Q: The target is a bacterial polymerase beta nucleotidyltransferase domain-containing protein, and the binder is a 76-residue minibinder.

Target sequence: MKVKKLTPEIIKEIVKRIVSTSHPEKIILFGSHANGIPSGDSDVDLLVIKRRVGSKIEEYTRIRKSLKGIRIPMDIIVINSKEYDFYSRNWINSVMAEAKERGIILYGD

Starting design: QKRNYSFKHLFPLPNGPIILTINLSEFSSPEEFKEDLKEKADKIVEENPELKEEGKEVLKNMVDLYEDELEEEEED

Backbone model:
Amino acid sequence: MKVKKLTPEIIKEIVKRIVSTSHPEKIILFGSHANGIPSGDSDVDLLVIKRRVGSKIEEYTRIRKSLKGIRIPMDIIVINSKEYDFYSRNWINSVMAEAKERGIILYGD
Amino acid sequence: QKRNYSFKHLFPLPNGPIILTINLSEFSSPEEFKEDLKEKADKIVEENPELKEEGKEVLKNMVDLYEDELEEEEED
Repeated sequence: MKVKKLTPEIIKEIVKRIVSTSHPEKIILFGSHANGIPSGDSDVDLLVIKRRVGSKIEEYTRIRKSLKGIRIPMDIIVINSKEYDFYSRNWINSVMAEAKERGIILYGD
Repeated sequence: QKRNYSFKHLFPLPNGPIILTINLSEFSSPEEFKEDLKEKADKIVEENPELKEEGKEVLKNMVDLYEDELEEEEED
């Protein structure tokens, strides 16, 4: 199959892999897939929120490796809960504020 | 051809986050990727020395991921 679209089934698989690997508190879909009309080139924007994270980049790496084979381009940001709470409330133009205000919670509600 | 996404890392700071973003479509070789990544990370660390060790981790991990992405293109 050549054309890839974000479907509920693909969303479930993405969530399953991230949760199994990272055990996050919450996963939020934001950007055009959450509140717009995605183009064929639109990335899937995901915010992965962990209560505590030792190394964000190592966690990011584990998550990217777990998602190999899913042929949808995904932009992923890993953040801890305190950072998410702080930035989403205090930087109104941030990605964290957008995710909070207009994002779709895929996990952790 | 072009990869349609970016590697991203959030550096937390009291005066606002810095999100390092490397668009994978901009590079034709691992050397170009490493140079651009190092330049961006070095600027962040120069202005925020407390991030020196995290910057080194980001550099190493993103280079490894980029090389893994290139290998996947040739085979699975």

How does the binder sit?

A: Its first strand lies along a target strand, where binder Lys8 forms a salt bridge with target Asp75 and binder Leu10 touches target Ile77 and Met96. Its second helix rests on the target helix bearing Ile57, Tyr60 and Arg64. All structures and binding effects here are computed, not measured. Each step mutates the best binder so far, the template.

Q: What comes of Asn4 to Asp, Leu10 to Tyr and Val58 to Ala?

A: Predicted affinity is far lower, and no reliable pose emerges. In the template, Asn4 hydrogen-bonds to the backbone of target Asp41, while Leu10 and Val58 make hydrophobic contacts. Tyrosine may crowd target Ile77 and Met96, but the three effects cannot be separated.

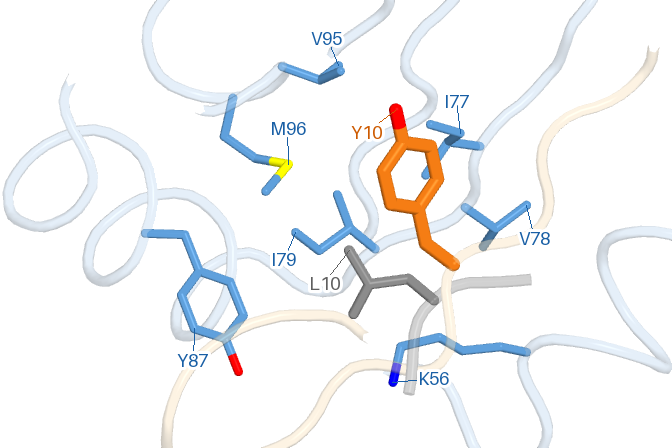
Leu10 to Tyr overlaid on the earlier pose near target Ile77 and Met96, with the old side chain gray, the new orange and target residues blue. Throughout, dashed lines are the polar contacts of just the one model drawn; the description keeps to bonds found in a majority of the models.

Q: And Pro14 to Lys, Asn15 to Gly and Asn61 to Arg?

A: The predicted effect is neutral, so the template stays. Arg61 adds a salt bridge to target Glu58 without evident benefit, and binder positions 14 and 15 only graze the target.

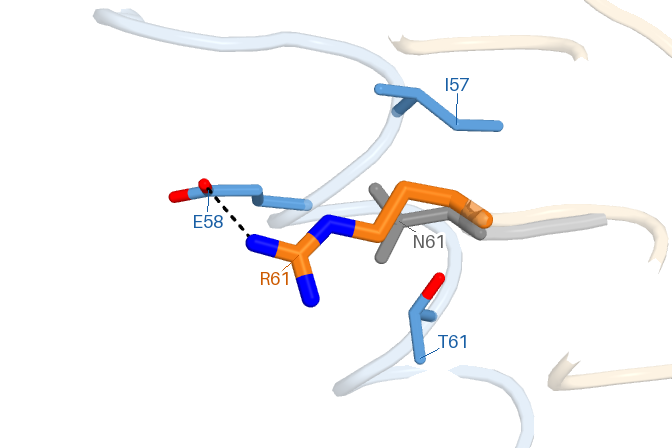
Asn61 to Arg beside target Ile57, Glu58 and Thr61.

Q: What about Tyr5 to Met, Ser6 to Gly and Leu13 to Gln?

A: This variant underperforms badly in silico. Ser6's backbone bond to target Asp75 gives way to Gly6 bonds with target Tyr60, Met74 and Ile76, and Met5 leaves target Pro73. Gln13 keeps the backbone bond to target Tyr87. The strand seems to settle differently, perhaps less favorably.

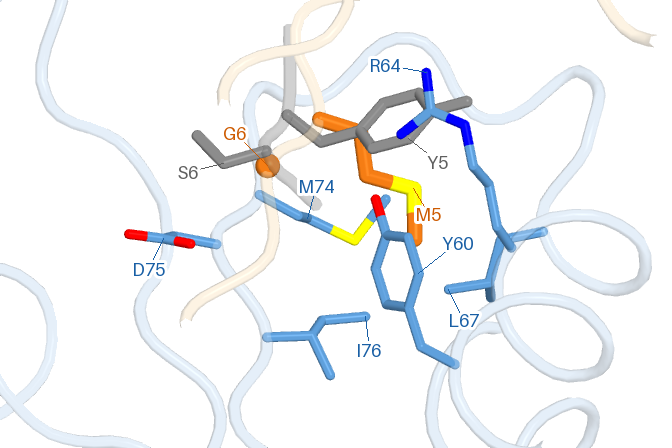
Tyr5 to Met and Ser6 to Gly near target Arg64, Met74 and Ile76, with the old binder overlaid on the new pose.

Q: Lys8 to Phe, Gly16 to Phe and Asn61 to Asp?

A: It is a much poorer predicted binder, with no dependable placement. Phenylalanine cannot replace Lys8's salt bridge to target Asp75, and Asp61 could repel target Glu58, though both explanations are inferences.

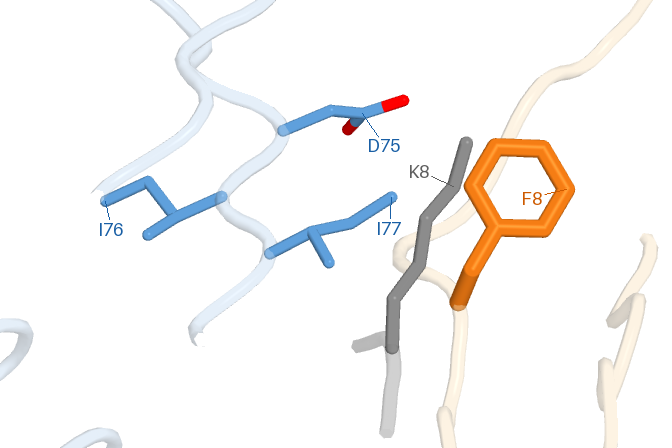
Lys8 to Phe overlaid on the earlier pose near target Asp75 and Ile77.

Q: How do Asn4 to Gly, Leu10 to Ala and Glu57 to Ile fare?

A: They are far inferior by the score, and the pose is uncertain. Alanine plausibly leaves a gap where Leu10 meets target Ile77 and Met96. Isoleucine also cannot supply Glu57's side-chain hydrogen bonding near target Ser55.

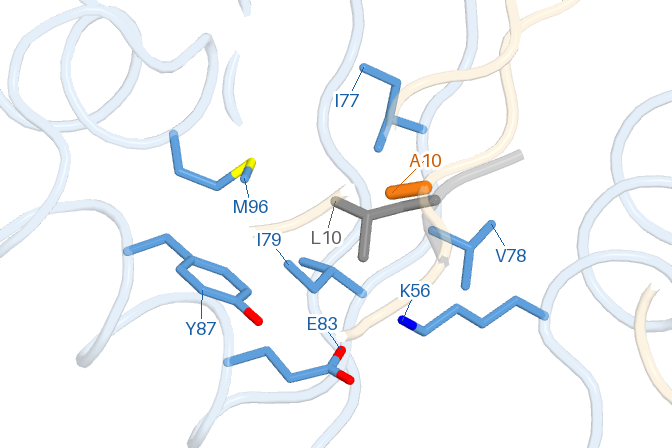
Leu10 to Ala near target Ile77 and Met96.

Q: Next, Asn15 to Gly, Glu57 to Leu and Met62 to Phe?

A: Predicted affinity is higher, and this becomes the template. Leu57 gives up a hydrogen bond to target Ser55 but removes a negative charge beside target Glu58. Phe62 keeps methionine's contact with target Ile57 and adds Tyr60. Less repulsion and fuller packing may both contribute.

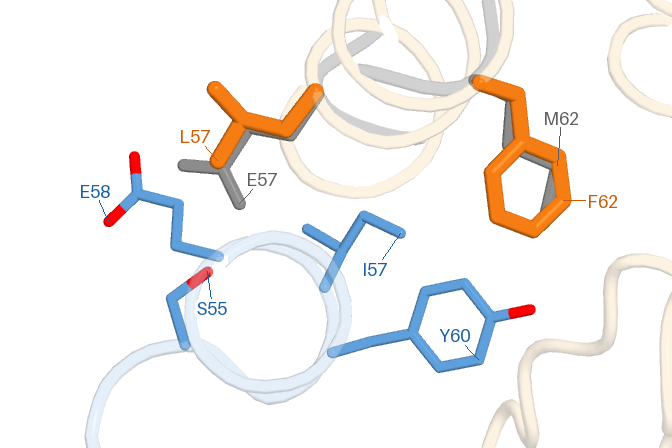
Glu57 to Leu and Met62 to Phe beside target Ile57, Glu58 and Tyr60.

Q: What of Asn4 to Asp, Lys8 to Arg and Phe62 to Met?

A: The variant is level by the score, leaving the template in place. Arg8 preserves the salt bridge to target Asp75. Asp4 loses the bond to target Asp41, and Met62 loses target Tyr60, so neither contact looks essential in this combination.

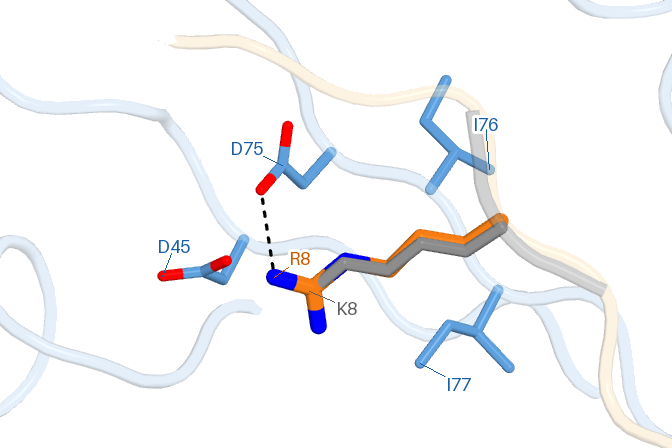
Lys8 to Arg near target Asp45, Asp75 and Ile77.

Q: Glu54 to Met, Leu65 to Pro and Glu72 to Gln?

A: The predicted effect is strongly negative, with no trustworthy pose. Leu65 lies mid-helix against target Tyr60, Thr61, Arg64 and Lys65. Proline disrupts helices, making it the likeliest cause.

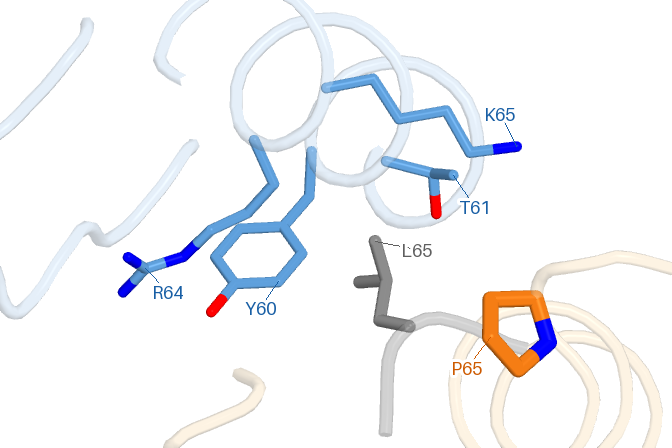
Leu65 to Pro overlaid on the earlier pose near target Tyr60 and Arg64.

Q: And Asn23 to Lys, Gly55 to Ala and Asp64 to Glu?

A: This outperforms the template in silico and replaces it. Contacts explain little: binder positions 23 and 55 make no lasting ones, and Glu64 retains the salt bridge to target Lys65. Alanine and glutamate suit helices better than glycine and aspartate, so the binder's second helix may be steadier.

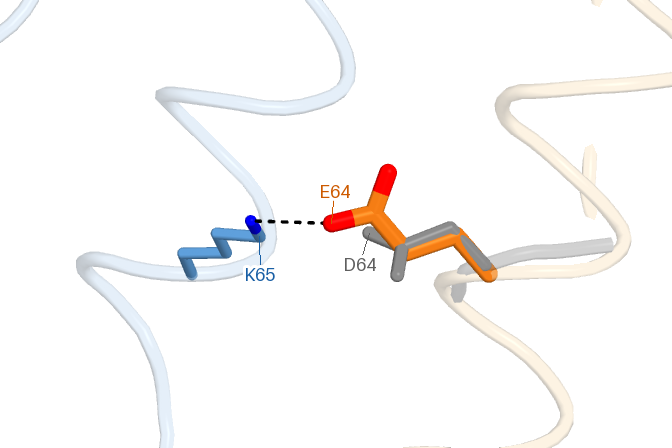
Asp64 to Glu beside target Lys65.

Q: What follows from Lys8 to Tyr, Gly15 to Tyr and Asn61 to Gly?

A: Predicted affinity is much lower. Tyr8 offers target Asp75 a hydrogen bond in place of a salt bridge. Gly61 loses asparagine's bond to target Thr61 and most of its contact with Ile57, and may loosen the helix.

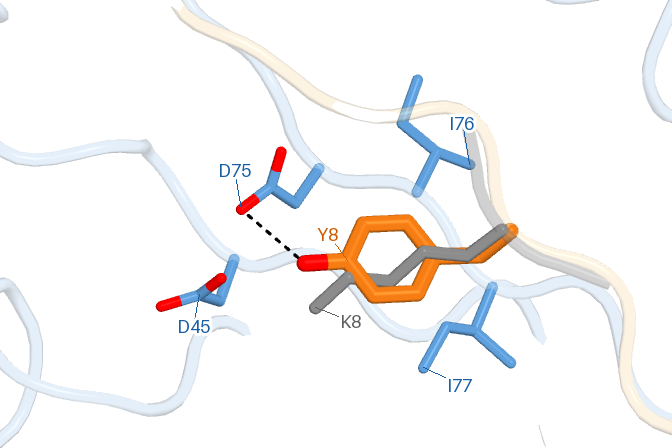
Lys8 to Tyr near target Asp75 and Ile77.

Q: Pro12 to Ser, Pro30 to Glu and Asn61 to Lys?

A: Predicted affinity is essentially unchanged, as is the template. Ser12 trades proline's contact with target Tyr87 for hydrogen bonds to target Lys56 and Glu83, possibly an even exchange. Lys61 still touches target Ile57, and Glu30 stays off the interface.

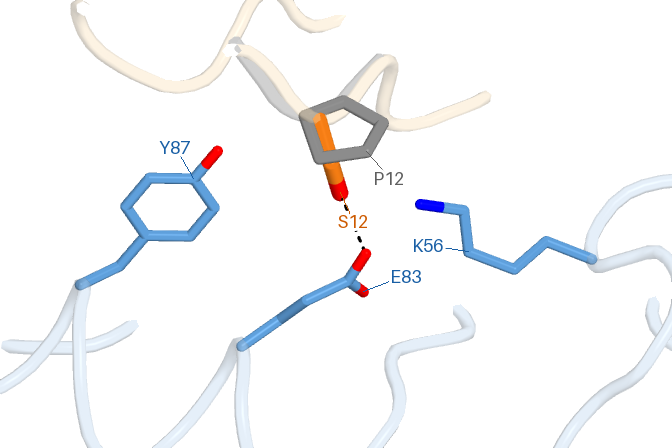
Pro12 to Ser among target Lys56, Glu83 and Tyr87.

Q: How about Asn4 to Asp, His9 to Arg and Pro17 to Asn?

A: The design underperforms severely in silico and has no credible pose. Polar asparagine may be a poor substitute for Pro17 against target Tyr87, Trp91 and Met96, and Arg9 could repel target Lys56. Asp4 was tolerated in another combination.

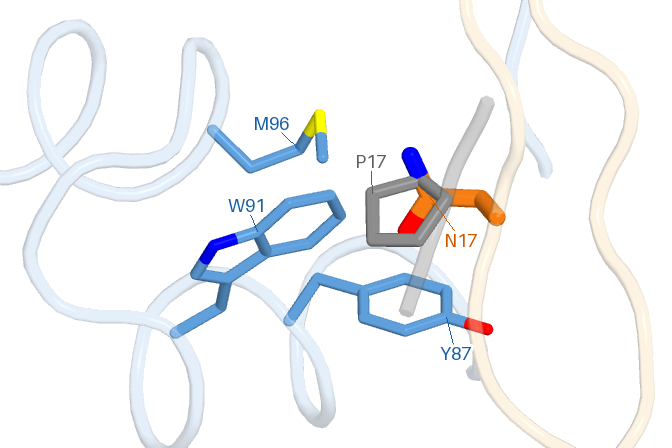
Pro17 to Asn near target Tyr87, Trp91 and Met96.

Q: Pro14 to Lys, Asn61 to Lys and Glu67 to Lys?

A: The result is a better predicted binder and the new template. Lys14 brushes target Phe86 and Trp91, Lys61 keeps target Ile57 but drops the Thr61 bond, and Lys67 makes no stable contact. The gain may be indirect: binder Glu72 now bonds to target Gly69 and Arg71, and binder Leu57 rests on target Ile57.

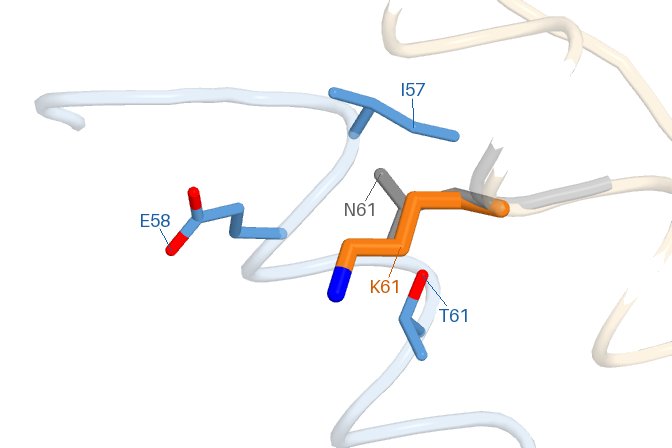
Asn61 to Lys beside target Ile57, Glu58 and Thr61.

Q: What happens with Gln1 to Asn, Pro12 to Leu and Lys61 to His?

A: The predicted effect is heavily negative. Leu12 adds target Ile79 and His61 adds target Glu58 and Thr61, yet binder Tyr5 loses target Arg64 and Met74, and binder Ser6 loses its bond to target Asp75. Extra bulk may displace the strand.

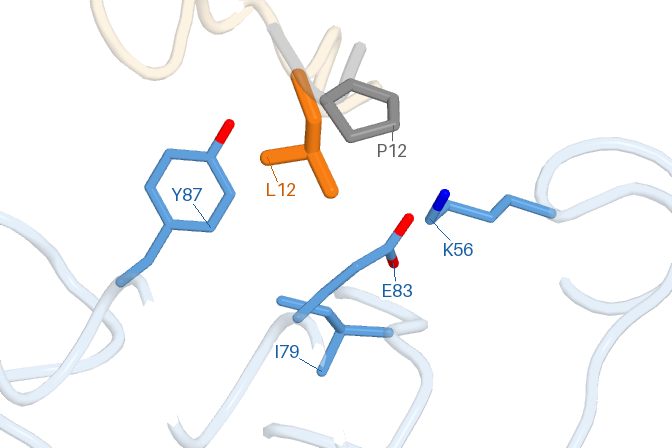
Pro12 to Leu near target Ile79, Glu83 and Tyr87.

Q: And Leu10 to Tyr, Lys14 to Leu and Leu65 to Gln?

A: This is far inferior by the score, with the pose unresolved. Two leucine contact patches change together: Leu10 on target Ile77, Ile79 and Met96, and Leu65 on the target helix. More polar replacements probably fit them less well.

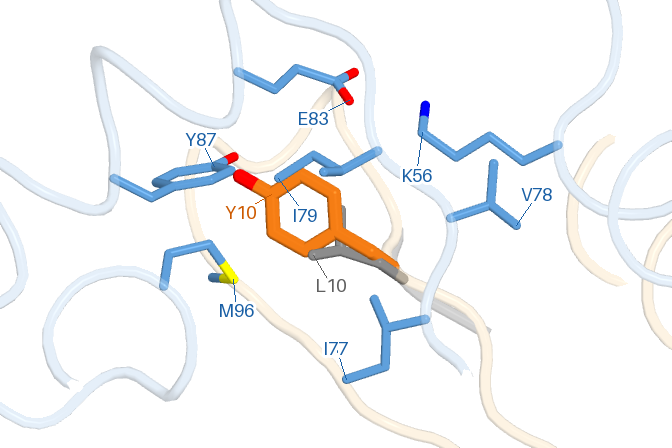
Leu10 to Tyr overlaid on the earlier pose near target Ile77, Ile79 and Met96.

Q: Tyr5 to Asp, Lys61 to Arg and Phe62 to Ala?

A: It is a far poorer predicted binder. Asp5 and Arg61 gain salt bridges to target Arg64 and Glu58, respectively, but Tyr5's ring is gone and Ala62 no longer reaches target Ile57 or Tyr60. Charge pairs apparently fail to repay the lost packing.

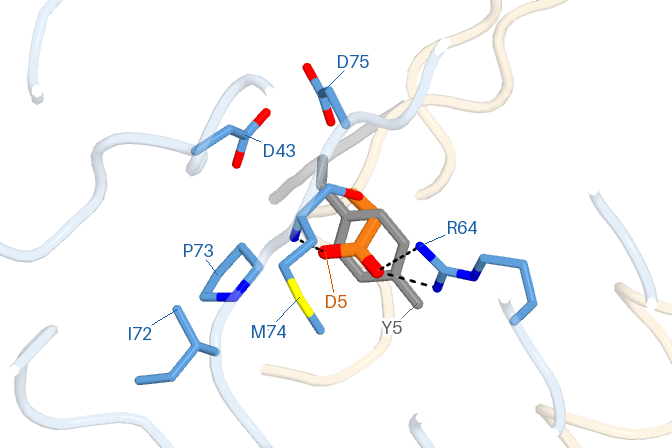
Tyr5 to Asp near target Arg64, Pro73 and Met74.

Q: What about Gln1 to Ser, His9 to Phe and Asp76 to Asn?

A: Predicted affinity is lower. Phe9 touches target Lys56 and Ile57 as histidine does, but Asn76 forfeits the salt bridge to target Arg71. Binder Leu10 and Ile19 also lose target Ile79 and Ile77, respectively, which may add to the cost.

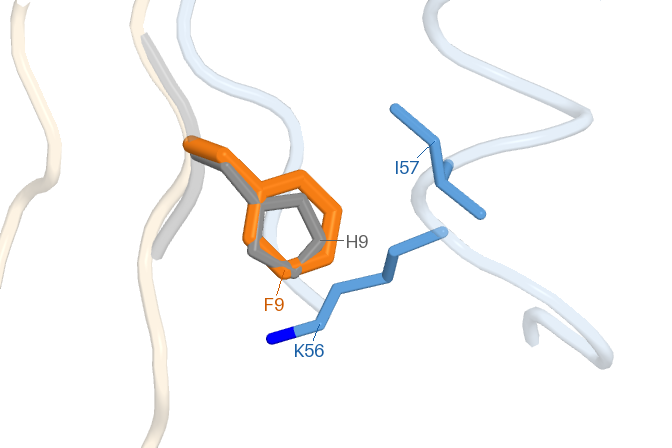
His9 to Phe beside target Lys56 and Ile57.

Q: Lys8 to Gly, Lys61 to Arg and Glu64 to Asn?

A: The variant underperforms by a wide margin in silico. Gly8 loses the salt bridge to target Asp75 and most contact with Ile77, and neighboring binder residues shed contacts too. Arg61's salt bridge to target Glu58 evidently does not compensate.

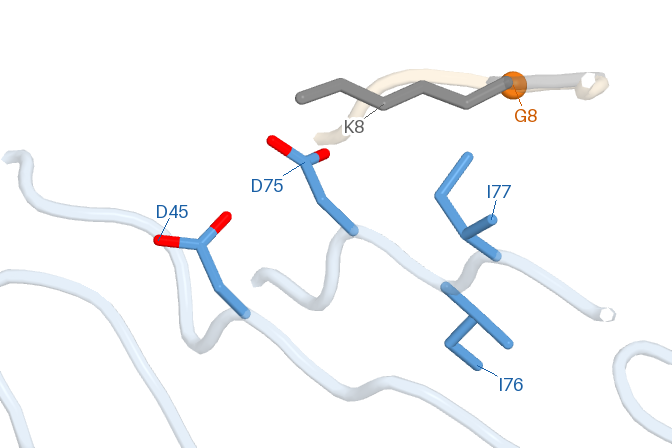
Lys8 to Gly near target Asp75 and Ile77.

Q: Which design is best overall?

A: The template carrying Pro14 to Lys, Asn15 to Gly, Asn23 to Lys, Gly55 to Ala, Glu57 to Leu, Asn61 to Lys, Met62 to Phe, Asp64 to Glu and Glu67 to Lys. It is far superior to the start by the score, with a confidently modelled interface.

Final design: QKRNYSFKHLFPLKGGPIILTIKLSEFSSPEEFKEDLKEKADKIVEENPELKEEAKLVLKKFVELYKDELEEEEED

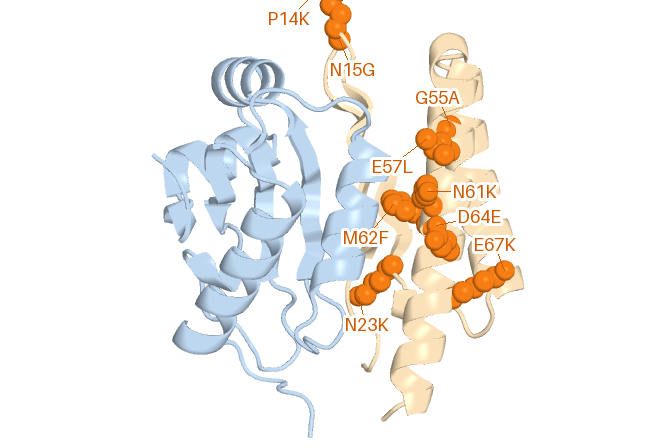
The final complex, target pale blue and binder pale orange, with side chains that differ from the start as orange spheres.

Q: What does this target want from a binder?

A: Mutations come in groups, so single-position lessons are inferences. Along the binder's first strand, the predictions favor lysine or arginine at position 8 for target Asp75, and leucine at 10 for target Ile77, Ile79 and Met96. Nearby, they favor keeping Tyr5, Ser6 and Pro17, with a small residue at 12.

On the binder's second helix, they favor hydrophobic side chains at 57, 58, 62 and 65 against target Ile57 and Tyr60, helix-friendly residues between them, and acidic Glu72 and Asp76 toward target Arg71. They disfavor uncharged residues at 8, tyrosine or alanine at 10, proline or glycine within the helix, and giving up hydrophobic packing for extra salt bridges.